Design review of a minibinder against an RNA-binding protein from Sapindales

The target was an RNA-binding protein from Sapindales, or possibly one domain of it.

Target sequence: MGKTVKLFGFASVQSPAAVKKFVEGHTGEGTVCDVVEVGRFEGTRAHAIVEFATIEAADHIKSLAAAADRLWFKKSYLTARDMEPNSRTCHSQHKIDNVKLSVGCQLSEVIFSVLWSQENVSVKFGTDLRRFNFFLTYNSVEYKLEVSYESIWKIKLHRPRGQTAKFLVIQVINNLLLHCVKMH

Starting binder sequence: NKTKKERAKDYDPNSLYLLAELKDGVDEKELRRVIREIAEKYDIGPEIDDPDSDAPPIRPVPAAV

Predicted structure:
Amino acid sequence: MGKTVKLFGFASVQSPAAVKKFVEGHTGEGTVCDVVEVGRFEGTRAHAIVEFATIEAADHIKSLAAAADRLWFKKSYLTARDMEPNSRTCHSQHKIDNVKLSVGCQLSEVIFSVLWSQENVSVKFGTDLRRFNFFLTYNSVEYKLEVSYESIWKIKLHRPRGQTAKFLVIQVINNLLLHCVKMH
Amino acid sequence: NKTKKERAKDYDPNSLYLLAELKDGVDEKELRRVIREIAEKYDIGPEIDDPDSDAPPIRPVPAAV
Repeated sequence: MGKTVKLFGFASVQSPAAVKKFVEGHTGEGTVCDVVEVGRFEGTRAHAIVEFATIEAADHIKSLAAAADRLWFKKSYLTARDMEPNSRTCHSQHKIDNVKLSVGCQLSEVIFSVLWSQENVSVKFGTDLRRFNFFLTYNSVEYKLEVSYESIWKIKLHRPRGQTAKFLVIQVINNLLLHCVKMH
Repeated sequence: NKTKKERAKDYDPNSLYLLAELKDGVDEKELRRVIREIAEKYDIGPEIDDPDSDAPPIRPVPAAV
């Protein structure tokens, strides 16, 4: 669409020069007109906004980021999206009720060993939040289990055919990062 | 060095997992979109499949107790 692309996923804020050098290594020298912004929001990965000389170069970097090999910079994969002139921020704070939450270990792709589980859990999450918040009641006490997005290695949305239920599998980087806070 | 996604696919004895079973009525397309955006922002190794692909094997959720 346009010649301006948002790159997202850097582990830290990069200088405009570093971003330009990296991108031109893929799209060719002179293909980046300007790196018009670099920055990050609290609790997220960093971004860069890159203006290309041609639509073709912008499409090229987007294709690389979408390819199976991914677009890698210093051990982080990057995504690339058009900068829309009138883009709407995707506000998403979502709540799902009646969740059955299990905590445990995945022993294989098909076996999940449950250490603990509870029915009727509610979860809040979204792109404007920094964590999954699970709300649960145990022994008549209300708790909030917080799982920071920064603490997550993998999220899998498992959708077995022929079933109406869907499963969200979350692998946590550190097995001690689950914060269970008693709510008053 | 393995990528974050490649490490996440190996069984890691030091990892804990959460399994959230979502009942009927969940907007799957919106859920997928939100999860993908979160994964992009936080360098999470997503295994968010295409909705039209063959389903992964149905996984029984055994009680370990």

All structures here were computed, and every verdict on binding came from a predicted interface score, not a measurement.

The first mutant was I48L, in the binder's second strand, where the isoleucine had only grazed target I155. It ranked about level with the starting design, which remained the baseline. The leucine lay against target L157, and the site appeared to accept either aliphatic shape.

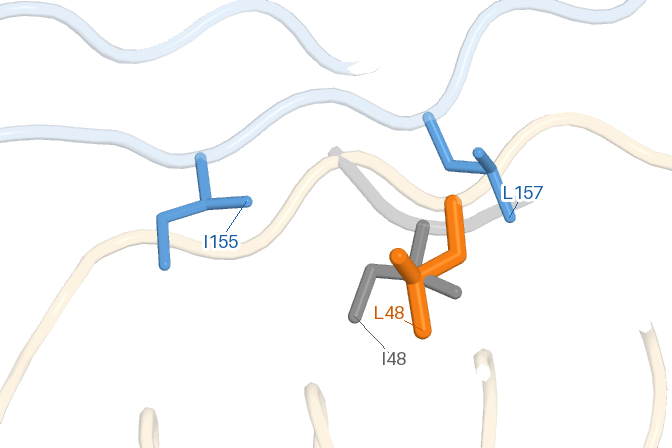
Binder mutation I48L, with the old side chain in gray, the new one in orange, and target I155 and L157 in blue. These views use one predicted model apiece and draw its polar contacts as dashes; the text follows the consensus of the predictions, so the two can differ.

I38L+D54M+A55G changed a helix residue that had rested on target G126, T127 and Y149, and two loop residues at the fringe of target R161. The ranking was essentially unchanged. L38 kept target T127 and Y149, M54 leaned on target R161, and G55 made backbone hydrogen bonds with target R159 and R161. Small losses elsewhere may have offset these additions.

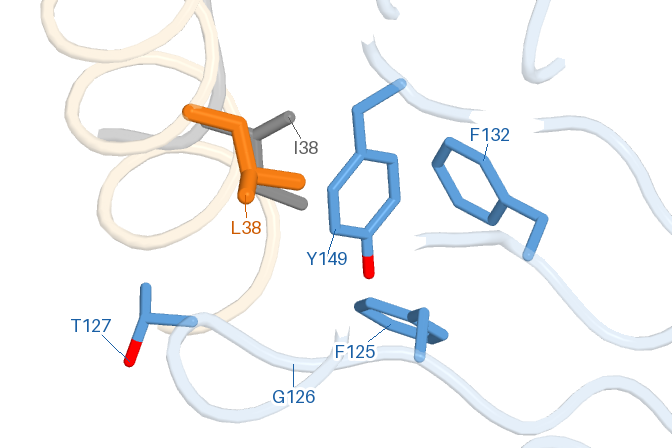
Binder mutation I38L beside target F125, G126, T127, F132 and Y149.

E28W+V34H+G45A altered the binder's helix and second strand. E28 had formed salt bridges with target R159 and K166, V34 had touched target H94 and F125, and G45 had paired with the backbone of target W153. This mutant was predicted to bind more tightly and became the baseline. W28 gave up the salt bridges but covered target L157, R159 and K166, as a broad ring can along the carbon stems of basic residues. H34 also reached target S92 and Q93, while A45 touched target K154 and added a backbone bond to target I155. Greater surface coverage probably helped, although no single mutation could be credited.

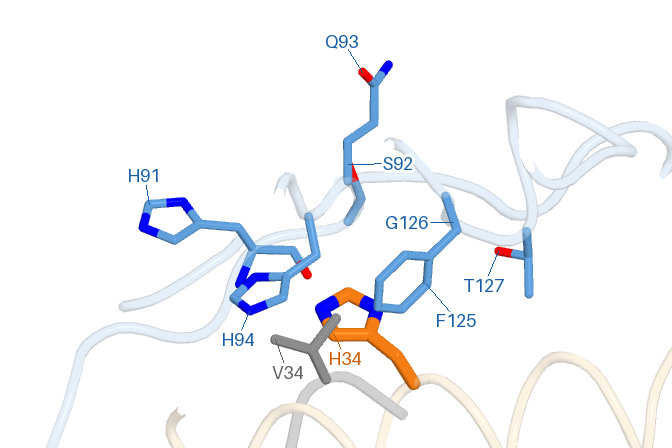
Binder mutation V34H beside target S92, Q93, H94 and F125.

In D12S+R32H+P62R, the old helix residue R32 had lain against target L157, while D12 had skimmed target Q106 and Q171, and P62 target V114. The combination was inferior by the score. All three replacements made only marginal contact, and binder E47 no longer lay along target K154. The mutant seemed to shed packing without replacing it.

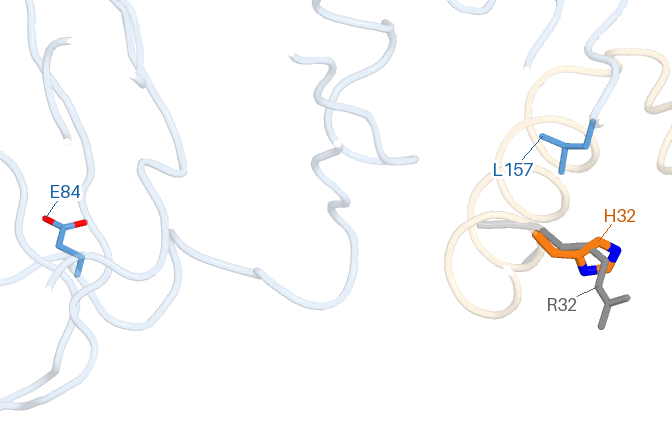
Binder mutation R32H with target E84 and L157.

A20K+R33Y+E47Y came next. A20, in the first strand, had sat against target L168, and R33 had brushed target N86 and H91. E47 had made salt bridges with target K154 and K156 and backbone bonds with target I155 and L157. The mutant ranked far worse. K20 placed a charged side chain among hydrophobic target V99, F134 and L168, Y47 lost both the salt bridges and the strand pairing, and Y33 found no stable partner. Either the buried charge or the loosened second strand could have explained so large a drop.

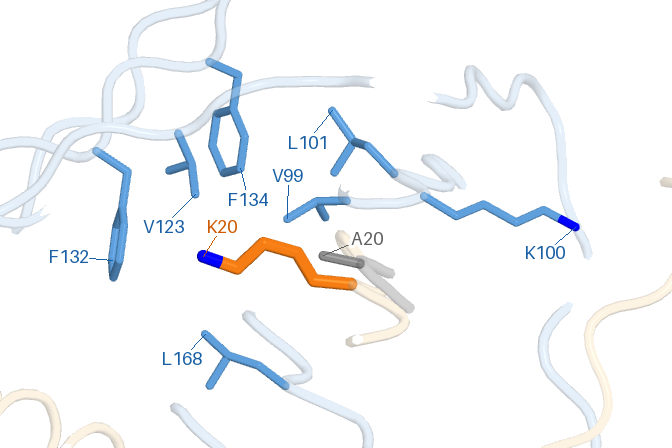
Binder mutation A20K among target V99, L101, F132, F134 and L168.

L19Y replaced a first-strand leucine that had contacted target F112 and F167 while its backbone paired with target S102. The change was expected to hurt binding. The tyrosine kept those contacts and added target V169, but binder H34 lost target F125 and binder D49 lost a hydrogen bond to target R159. The larger, more polar side chain may have fitted this hydrophobic patch less well.

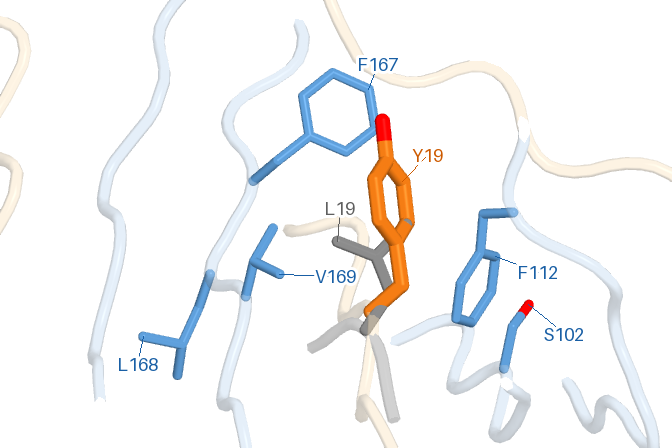
Binder mutation L19Y with target S102, F112, F167 and V169.

L19Y+E37L+V61M combined the same substitution with changes at E37, which had scarcely met target T127, and V61, whose third-strand backbone had paired with target F112 and V114. It ranked below the baseline. Y19 now touched target F112 and V169 without F167, L37 stayed peripheral, and M61 lost the bond to target V114. The added mutations evidently did not make up for the tyrosine, and the third strand may have frayed.

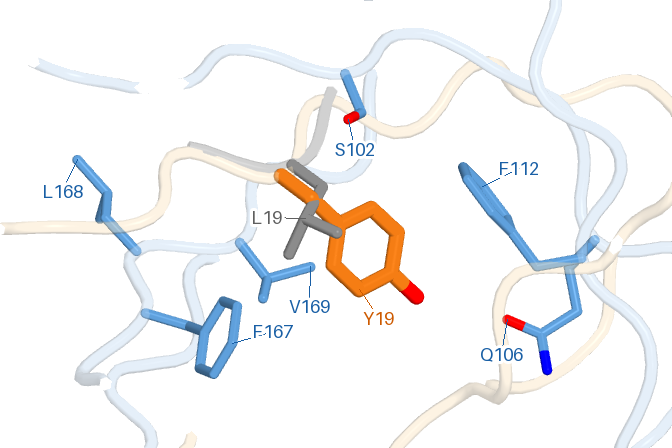
Binder mutation L19Y in the triple mutant, with target Q106, F112, F167 and V169.

P51E changed a loop proline that had no lasting contact with the target. It was superior by the score and was carried forward into the baseline. The glutamate itself only approached target R159, but binder D52 gained a salt bridge to that arginine and binder S53 a backbone bond. Removing the proline plausibly freed the loop to settle there, and the negative charge would have suited the basic surroundings.

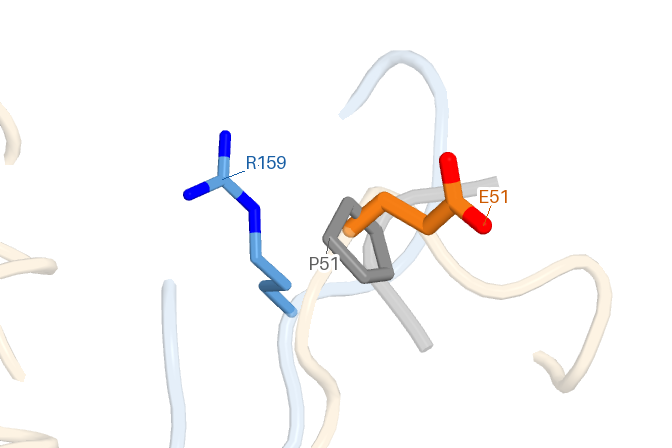
Binder mutation P51E near target R159.

In the same loop, S53M replaced a serine whose backbone had bonded with target R159 and R161. Binding was predicted to be weaker. The methionine preserved those bonds and lay against target H158 and R159, but binder R32 came near the like charge of target R159, and binder K9 and Y17 lost hydrogen bonds to target Q171. The extra bulk may have disturbed the fit elsewhere.

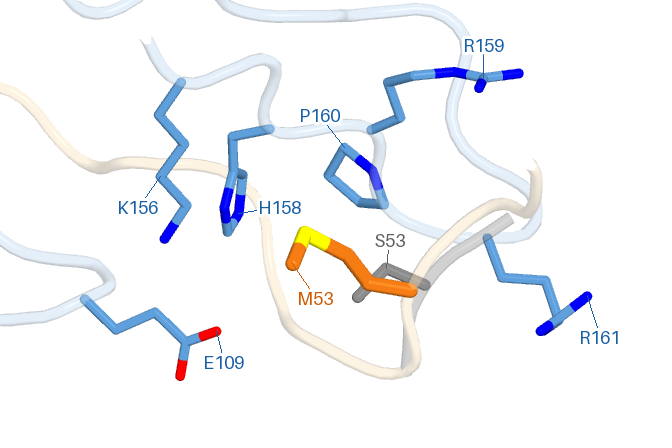
Binder mutation S53M beside target H158, R159, P160 and R161.

Y11L+P13L+I58V involved three loop residues. Y11 had stretched along target Q106 through E109, P13 had grazed target C105, and I58 had rested against target H158 and F167. The mutant was far inferior by the score. L11 held no consistent contact, L13 remained marginal, and V58 shifted to target F112, while binder K4 and K9 also lost contacts. Losing the aromatic ring may have unmoored the binder's N-terminal loop, though its effect was not isolated.

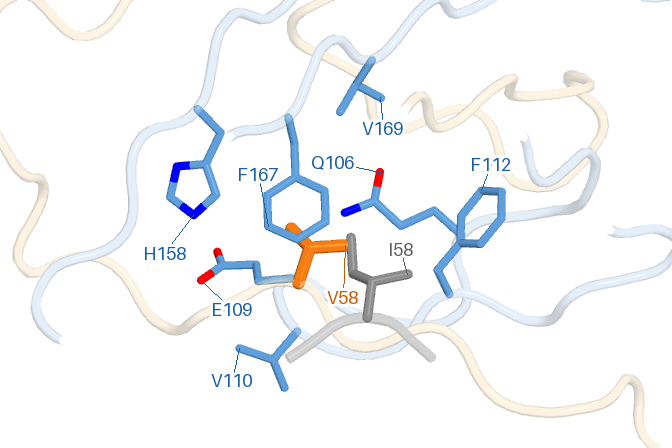
Binder mutation I58V with target V110, F112, H158 and F167.

L19Q put an amide in place of the leucine that had faced target F112 and F167. It ranked worse. Like tyrosine alone, glutamine retained both partners and reached target V169, and here binder A20 lost its side-chain contact with target L168. Together the two single mutations suggested that this patch preferred a nonpolar side chain of leucine's shape to one with longer reach.

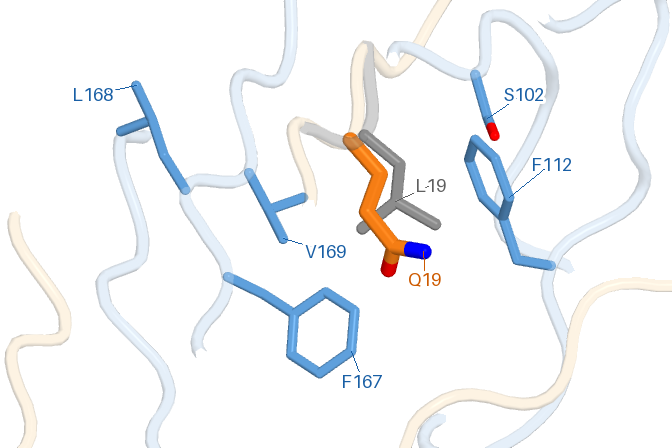
Binder mutation L19Q with target S102, F112, F167 and V169.

K9H altered a loop residue that had engaged target Q171 through a backbone hydrogen bond. Predicted binding stayed about the same, and the baseline was kept. The histidine had no steady partner, so that bond appeared dispensable.

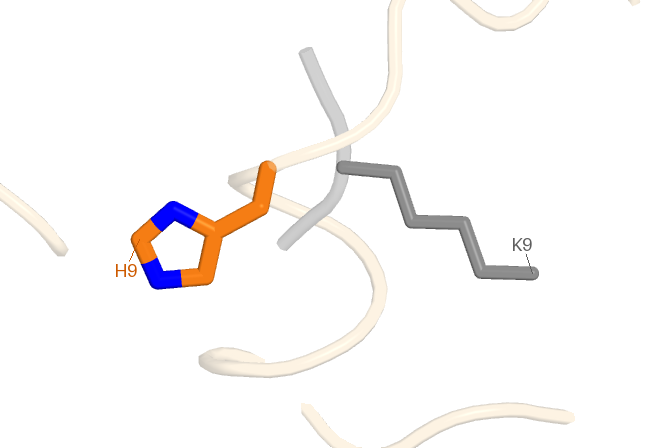
Binder mutation K9H, with no target residue near enough to be drawn.

P57Y replaced a loop proline nestled against target P160, Q163 and F167. This mutant was predicted to bind more weakly. The tyrosine traded target P160 for A165, and binder A55 lost its backbone bond to target H158. Proline's compact, rigid ring had probably helped to shape this stretch of loop.

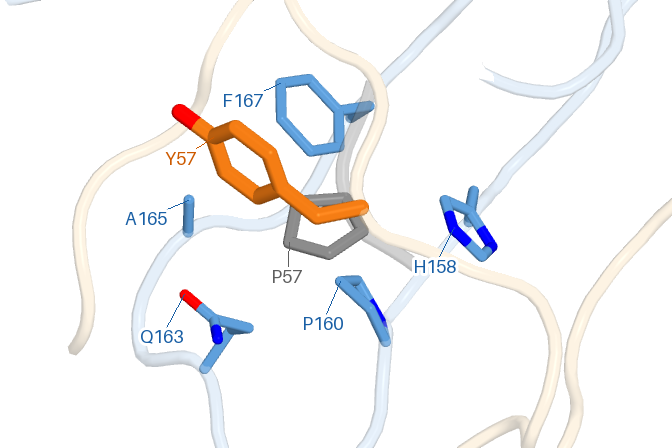
Binder mutation P57Y among target H158, P160, Q163, A165 and F167.

K4F+I44F+D54Y introduced three aromatic residues. K4 had hydrogen-bonded to the backbone of target Y149, E150 and I152, I44 had fitted against target Y149, I152, K154 and I155, and D54 had formed a salt bridge with target R161. The set was expected to hurt binding. F4 came away from the target, F44 contacted target I152, W153 and I155, and Y54 met target R161 through a hydrogen bond and packing. The rings apparently did not repay the lost polar interactions, which also included the salt bridge from binder D10 to target K154.

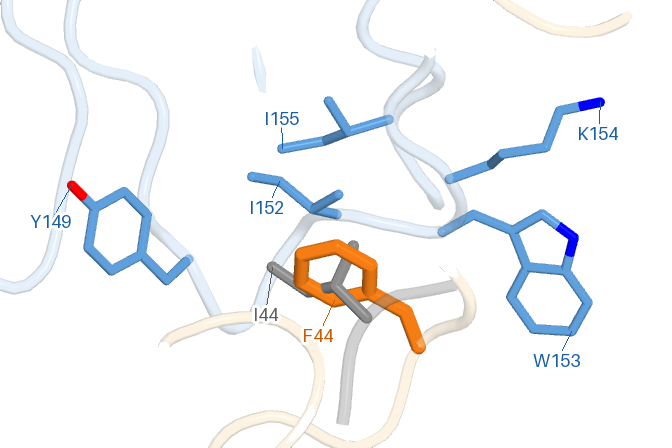
Binder mutation I44F with target Y149, I152, W153, K154 and I155.

N14D+W28E+P46L restored the original glutamate at binder position 28, where tryptophan had spanned target L157, H158, R159 and K166. N14 had made a backbone bond to target N174, and P46 had lightly touched target I155. The mutant ranked worse. E28 recovered its salt bridges and L46 met target I155, but D14 disengaged, binder R32 moved close to target R159, and binder I35 lost target F125 and F132. This was consistent with tryptophan seating the helix better, although the accompanying mutations prevented a firm conclusion.

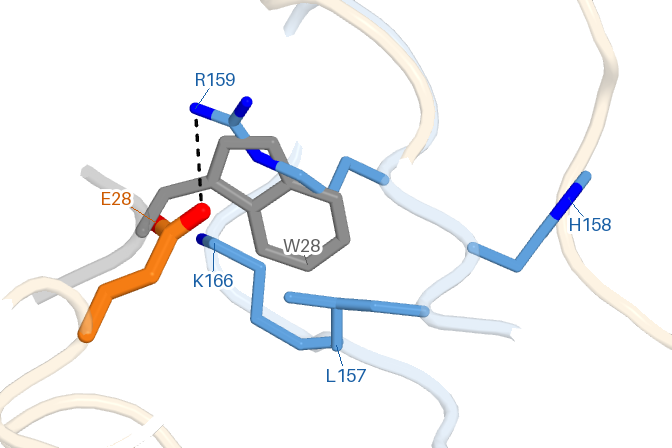
Binder mutation W28E beside target L157, H158, R159 and K166.

In R7F+Y17L+I58V, R7 had leaned on target W153, and I58 on target H158 and F167. Y17, in the first strand, had contacted target C105, Q106 and F112 and hydrogen-bonded to target Q171. The result was inferior by the score. F7 added target I173, but L17 lost target C105, Q106 and the Q171 hydrogen bond while gaining V169, and V58 moved over to target V110, I111 and F112. Either shortened side chain could have been responsible.

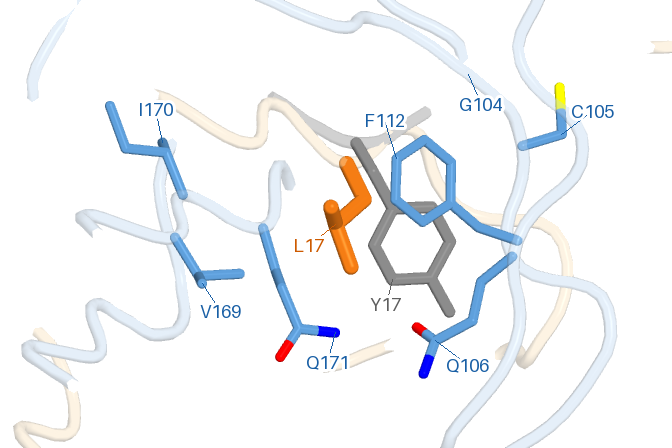
Binder mutation Y17L with target C105, Q106, F112, V169 and Q171.

D12E+L18V+L19I changed a loop residue at the edge of target Q171 and two first-strand leucines, L18 against target L101 and F134, and L19 against target F112 and F167. It was predicted to bind far more weakly. E12 stayed peripheral, V18 added target V103, and I19 exchanged target F167 for V169. Both strand residues kept their backbone pairing, so the local contacts did not readily explain the size of the drop. Adjacent beta-branched residues may have shifted the strand, since binder L16 lost target L178 and binder Y11 lost target L107.

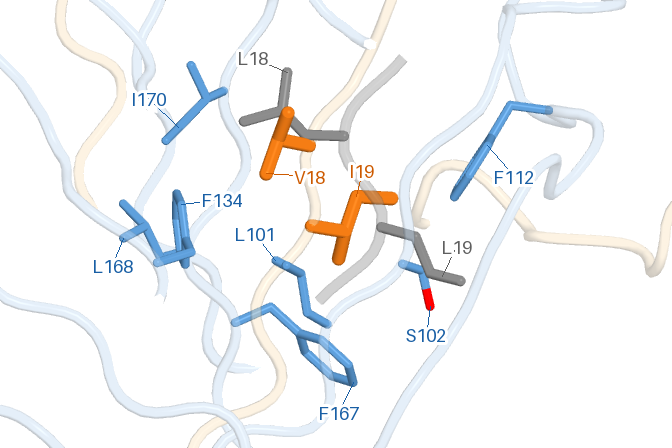
Binder mutations L18V and L19I with target L101, F112, F134 and F167.

The best design overall was the starting binder with E28W+V34H+G45A+P51E. It ranked far better than the start, and its interface was predicted with confidence.

Final binder sequence: NKTKKERAKDYDPNSLYLLAELKDGVDWKELRRHIREIAEKYDIAPEIDDEDSDAPPIRPVPAAV

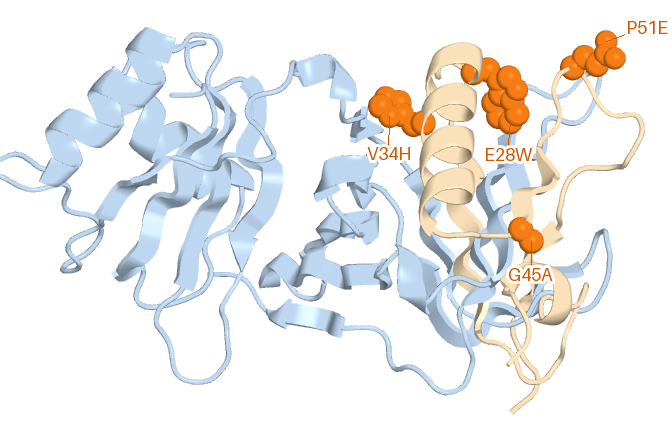
The whole final complex, with the target in pale blue, the binder in pale orange, and the side chains that differ from the start as orange spheres.

The predictions favored a binder that paired its strands with the target's and kept the first strand's buried side chains nonpolar and closely fitted. That meant binder L18 against target L101 and F134, binder L19 against target F112 and F167, and a small binder A20 beside target L168. Nearby, the preferred designs kept tyrosines at binder positions 11 and 17, along target C105 through E109. On the helix, they combined aliphatic L31, I35 and I38 with the broader rings of W28 and H34, which arrived together with A45 in the second strand.

Along the target's basic stretch from K154 to R161, the predictions favored backbone pairing and acidic partners, namely binder E47, D52 and D54, with glutamate in place of proline at position 51. They also favored keeping binder S53 and P57, whereas positions 9 and 48 tolerated the substitutions tried. The changes to avoid on single-mutation evidence were tyrosine or glutamine at binder position 19, methionine at 53 and tyrosine at 57. Combined mutants also cautioned, less specifically, against a charge at binder position 20, beta-branching at 18 and 19, and the loss of binder K4, Y11, Y17, E47 or I58.